# Mutating a minibinder against a Burkholderiales Rieske protein

The starting design is a helical minibinder of 68 residues that lays its first and third helices against a Rieske domain-containing protein from Burkholderiales, at a site made mostly of loops.

Target sequence: MTPQRLRLPMPSPSAEPLTWSDLPHAPAPGTALVMLNDLVEGQAQMVSVTQAPGAADSATDFKVLVLRNGTQVHAFANRCPHFGVPLAARQSQLIQTPYVSVSCNVHYSRFRWSDGVCETGECVGEALLSVPVVVDAQGQVCIATAPSAAKG

Starting design: SRDERLFRFVEEVLEREGYSDSYDEVMEMLERRVREFPGSEDNREQYELVLEVLRDWLRKQFEEYRRR

On binder helix 1, Arg2, Arg5, Leu6 and Phe9 gather around target Phe83. Helix 3 runs from target Asn105 and Arg90, past Val85, to the target's N-terminal segment, while binder Phe37 reaches from a loop to target Val106 and His107. Every structure and binding outcome here comes from computation rather than experiment.

## Design 1: R2Y, V53L and Y65A

Binder Arg2 lies on target Phe83 near the like-charged Arg79, Val53 meets target Val85, and Tyr65 rests on target Leu6 and Arg7. With all three mutated, the design is predicted to fall far below the running best, which remains the starting design. No reliable bound arrangement emerges, and the loss cannot be assigned to one mutation.

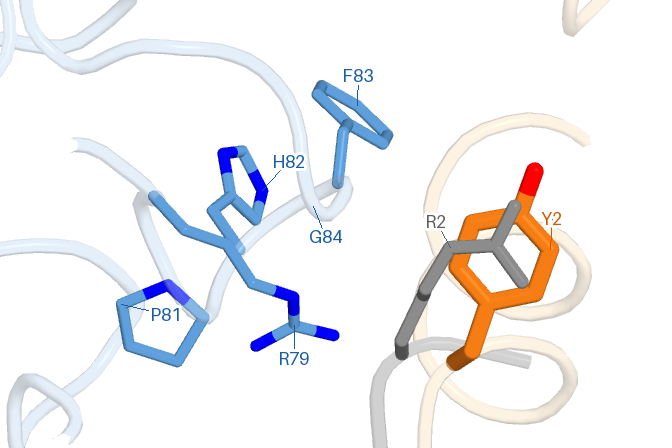
R2Y is shown with the old side chain in gray, the new in orange, and target Arg79, Pro81, His82, Phe83 and Gly84 in blue. The close-ups each come from a single predicted structure, whose polar contacts are dashed; the discussion ignores those that don't recur across predictions.

## Design 2: E11Y

Binder Glu11, on helix 1, has no consistent partner on the target. E11Y is probably indistinguishable from the running best in predicted binding and is dropped. The tyrosine hydrogen-bonds to the backbone of target Leu6, but packing lost elsewhere, on target Leu6 and Arg90, may offset that.

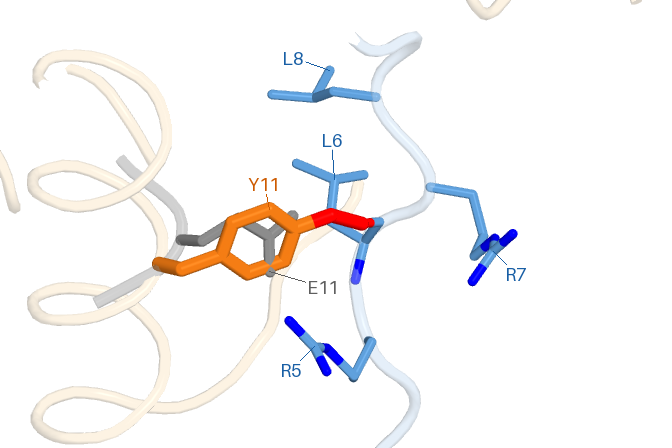
E11Y is shown beside target Arg5, Leu6, Arg7 and Leu8.

## Design 3: R2S

This mutation removes the positive charge that binder Arg2 holds near target Arg79. R2S is predicted to leave binding about unchanged and is not kept. Serine hydrogen-bonds to Arg79 and still touches target Phe83, so the apparent repulsion probably costs little.

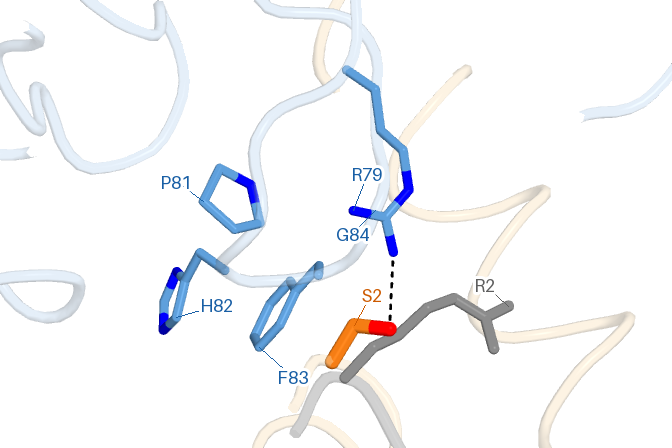
R2S is shown with target Arg79, Pro81, His82, Phe83 and Gly84.

## Design 4: Y19F

Tyr19, in a binder loop, only grazes target Gln4, Arg5 and Leu6. The modelled interaction is essentially unaffected by Y19F, so tyrosine stays. Phenylalanine is similarly peripheral, suggesting that the hydroxyl adds little to the interface.

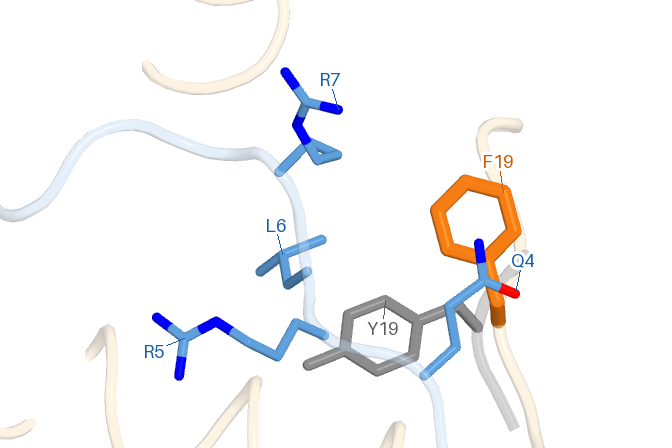
Y19F is shown near target Gln4, Arg5, Leu6 and Arg7.

## Design 5: L49A

Binder Leu49, on helix 3, sits against target Pro86 and Ala89. L49A is predicted to outperform the running best and takes its place.

Alanine touches target Val85 instead, and its neighbours adjust. Binder Asn43 trades a hydrogen bond to target Gln93 for one to the Asn105 backbone, while binder Gln46 settles against target Pro86 and loses its bond to the Ala89 backbone. The smaller side chain probably lets the helix seat more comfortably on these loops.

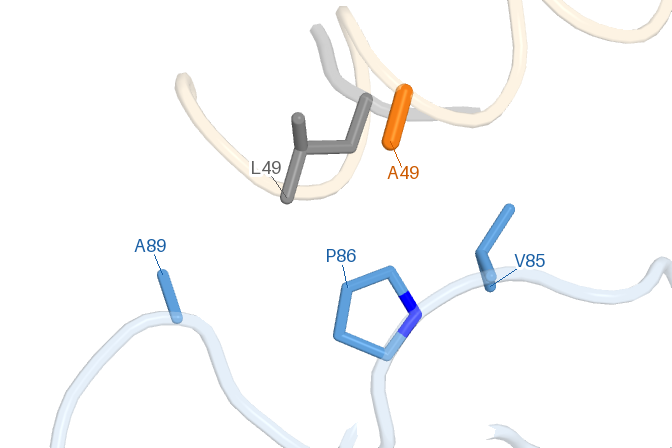
L49A is shown against target Val85, Pro86 and Ala89.

## Design 6: Q46N

Binder Gln46 lies among target Pro86, Ala88, Asn105 and Val106, hydrogen-bonding to Asn105 and the Pro86 backbone. Q46N is expected to bind more tightly than the running best and is carried forward with L49A.

Asparagine keeps both bonds with one methylene fewer. Nearby, the binder's Asp42 backbone now bonds to target Asn105, Asn43 exchanges a bond to target Asn105 for one to Tyr108, and Glu45 regains its packing against target Arg90. The shorter amide may draw this end of the helix into a better fit.

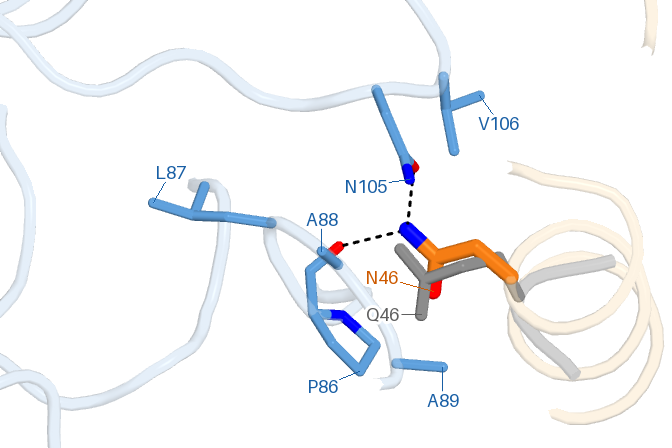
Q46N is shown among target Pro86, Leu87, Ala88, Ala89, Asn105 and Val106.

## Design 7: Q61Y

Binder Gln61, late in helix 3, just brushes target Leu8 and Pro9. The calculation predicts no real change in binding for Q61Y, and the running best stands. The ring lies on target Leu8 and Pro11 and bonds to the Pro9 backbone, but binder Asp3 and Tyr65 lose packing, which may cancel the gain.

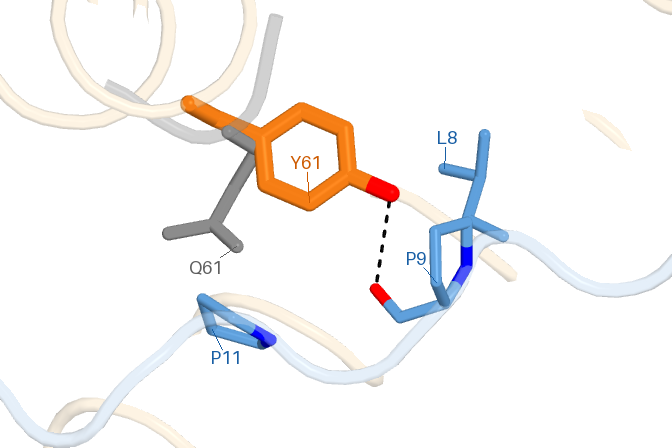
Q61Y is shown with target Leu8, Pro9 and Pro11.

## Design 8: N46Y

Binder Asn46 bridges target Asn105 and the Pro86 backbone. The modelled interaction suffers badly with N46Y, and asparagine stays.

Tyrosine keeps the Pro86 bond and packs more broadly, but loses the bond to Asn105. The binder's Asp42 backbone also releases Asn105, and Asn43 lets go of target Tyr108 and the Asn105 backbone, though it finds other contacts. The ring probably wedges this polar network apart.

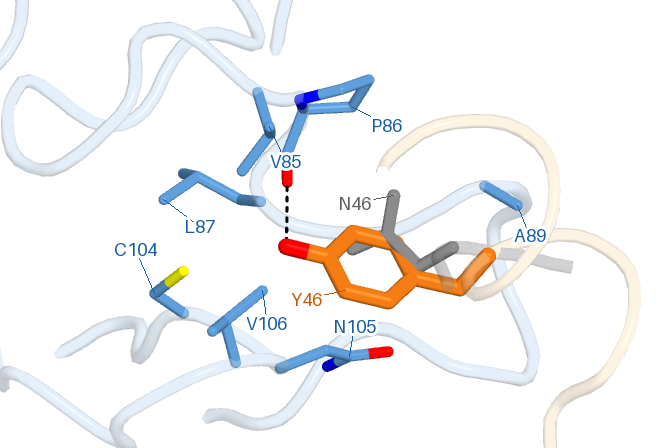
N46Y is shown among target Val85, Pro86, Leu87, Ala89, Cys104, Asn105 and Val106.

## Design 9: E45L

Binder Glu45 rests on target Ala89, forms a salt bridge with Arg90 and hydrogen-bonds to Gln93. E45L is predicted to underperform the running best by a wide margin and is discarded. Leucine retains only the Ala89 contact, and binder Asp42 loses its backbone bond to target Asn105. This polar edge appears to need interactions that a hydrocarbon cannot supply.

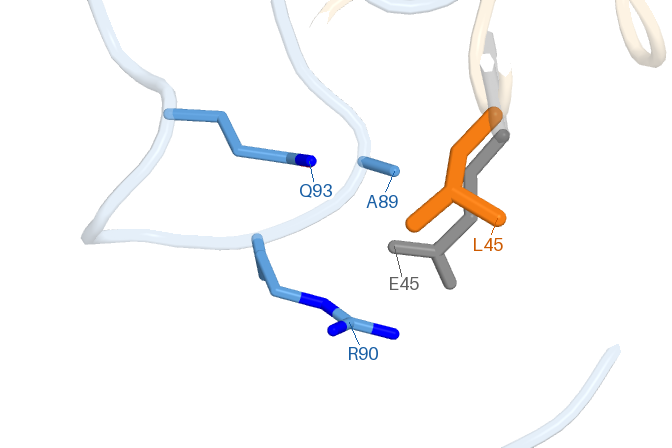
E45L is shown beside target Ala89, Arg90 and Gln93.

## Design 10: E11D, V50A and F62Y

Binder Glu11 skims target Leu8, Val50 nestles against target Phe83, Val85 and Val106, and Phe62 covers target Leu6 and Leu8. The triple mutant is expected to bind far more loosely than the running best and is dropped. It cannot be placed on the target with confidence. Trimming Val50 could leave a hydrophobic gap, but none of these mutations is tested alone.

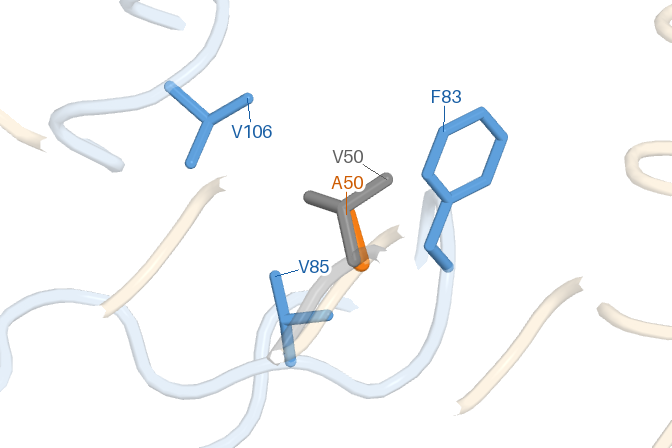
V50A is shown against target Phe83, Val85 and Val106.

## Design 11: F7R

Binder Phe7 lies along the target from Leu8 to Pro11. F7R is predicted to leave binding much as it is, so the running best holds. Arginine still touches target Leu8 and Met10 and adds a bond to the Pro9 backbone, perhaps compensating for the missing ring.

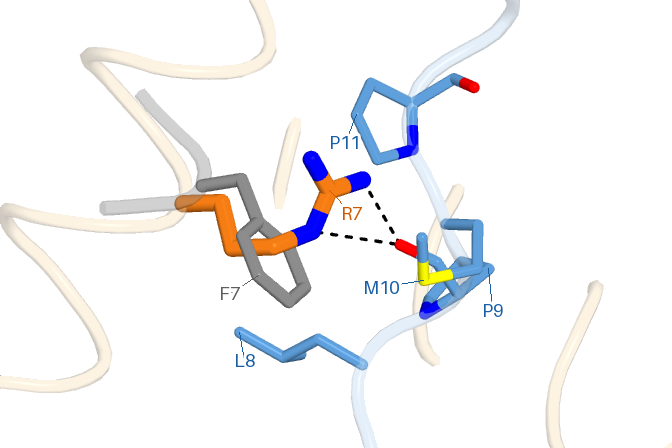
F7R is shown alongside target Leu8, Pro9, Met10 and Pro11.

## Design 12: R5E, N46F and A49V

Binder Arg5 pairs with target Glu126 and bonds to the Pro81 and His82 backbone. Binder Asn46 links target Pro86 and Asn105, and Ala49 touches target Val85 and Pro86. The computed interaction suffers heavily when all three change, and the set is rejected. There is no dependable pose to inspect. Charge repulsion from Glu126 and crowding along helix 3 are both plausible, but cannot be separated here.

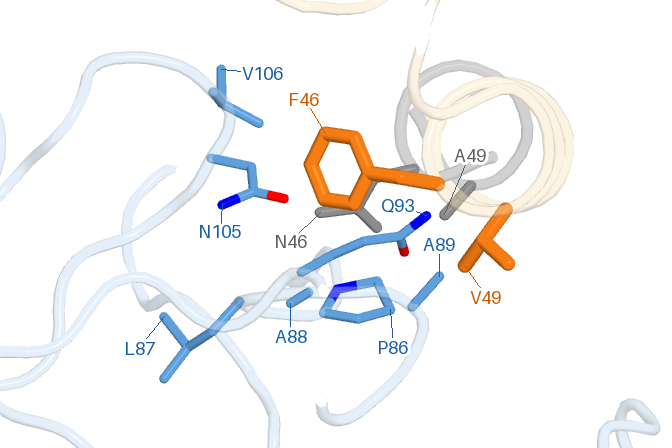
N46F and A49V are shown with target Pro86, Leu87, Ala88, Ala89, Gln93, Asn105 and Val106.

## Design 13: F7K

Lysine now replaces the binder's Phe7 ring along target Leu8 to Pro11. F7K roughly matches the running best in predicted binding and is not adopted. Only the Leu8 contact survives, suggesting that the ring's wider packing is dispensable.

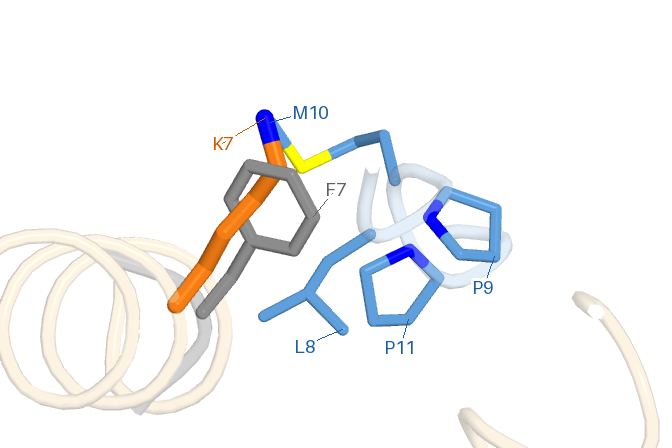
F7K is shown alongside target Leu8, Pro9, Met10 and Pro11.

## Design 14: N46F

Here the only change is at binder Asn46, whose amide ties target Pro86 to Asn105. N46F is predicted to bind much more loosely than the running best and is set aside. No trustworthy placement results. Phenylalanine has nearly tyrosine's bulk and cannot make the amide's hydrogen bonds, so size and chemistry probably both count against it.

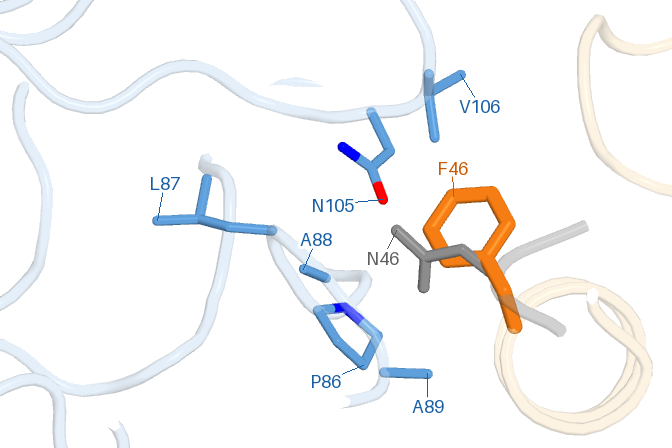
N46F is shown among target Pro86, Leu87, Ala88, Ala89, Asn105 and Val106.

## Design 15: F7R, N43S and Q61Y

Binder Phe7 covers target Leu8 to Pro11, Asn43 bonds to target Tyr108 and the Asn105 backbone, and Gln61 grazes target Leu8 and Pro9. Together, the mutations are predicted to strengthen binding, and all three are kept.

Binder Ser43 gives up Tyr108 but keeps the backbone bond and tucks against Asn105. Binder Arg7 and Tyr61 share target Leu8, also reaching Met10 and Pro9 respectively. Binder Asp3 and Glu11 gain bonds to the target backbone at Ser14 and Leu8, although some packing is lost elsewhere. F7R and Q61Y each look neutral alone, so the gain may come from N43S or from the combination.

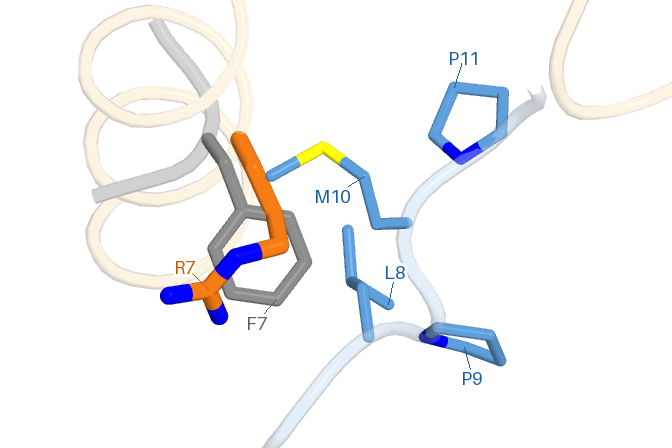
F7R is shown with target Leu8, Pro9, Met10 and Pro11.

## Design 16: R5Q

Binder Arg5 lies on target His82 and Phe83 while holding Glu126 and the backbone of Pro81 and His82. The modelled interaction suffers greatly with R5Q, so arginine stays. Glutamine preserves the packing and bonds to His82, but loses the salt bridge and backbone bonds. Arginine's charge and reach are probably what matter.

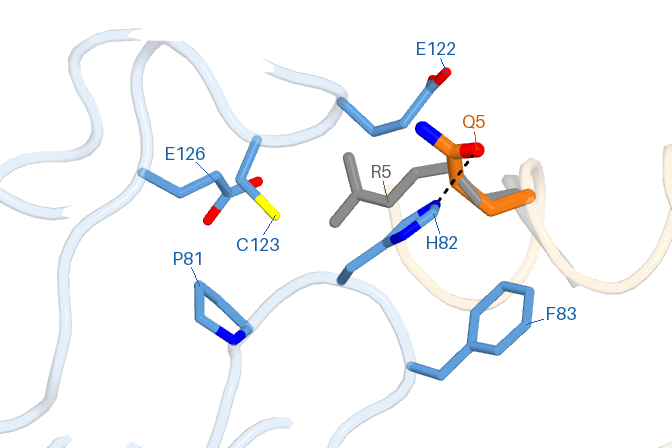
R5Q is shown with target Pro81, His82, Phe83, Glu122, Cys123 and Glu126.

## What the target wants from a binder

The overall best is design 15, carrying F7R, N43S, Q46N, L49A and Q61Y. Its interface is confidently modelled, and its predicted binding is far better than the starting design's.

Final design: SRDERLRRFVEEVLEREGYSDSYDEVMEMLERRVREFPGSEDSRENYEAVLEVLRDWLRKYFEEYRRR

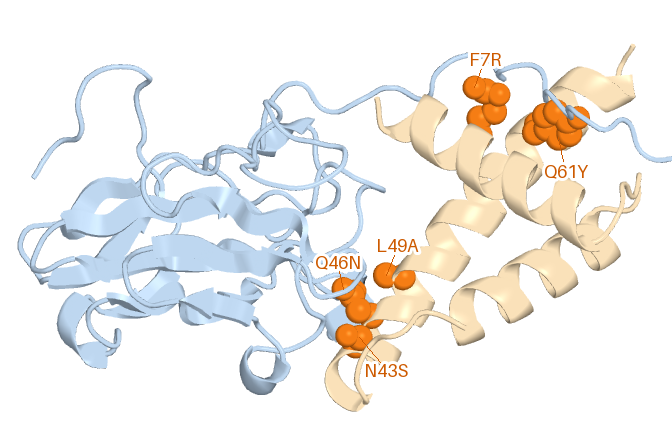
The final complex is shown with the target in pale blue, the binder in pale orange and the side chains that differ from the start as orange spheres.

The predictions favor three polar anchors on the binder: arginine at 5 for target Glu126 and the Pro81–His82 backbone, glutamate at 45 for target Arg90 and Gln93, and a compact asparagine at 46 between target Pro86 and Asn105. They also prefer alanine to leucine at 49. Binder Leu6, Phe9, Phe37 and Val50 provide hydrophobic cover for target Phe83, Val85 and Val106, which seems worth preserving, though no single mutation tests it.

Binder positions 2, 7, 11, 19 and 61 tolerate the single mutations tried, and an added contact there need not improve predicted binding. Ser43, Arg7 and Tyr61 are favored as a set. The changes to avoid, on these predictions, are an aromatic ring at 46 and loss of the charged side chain at 5 or 45.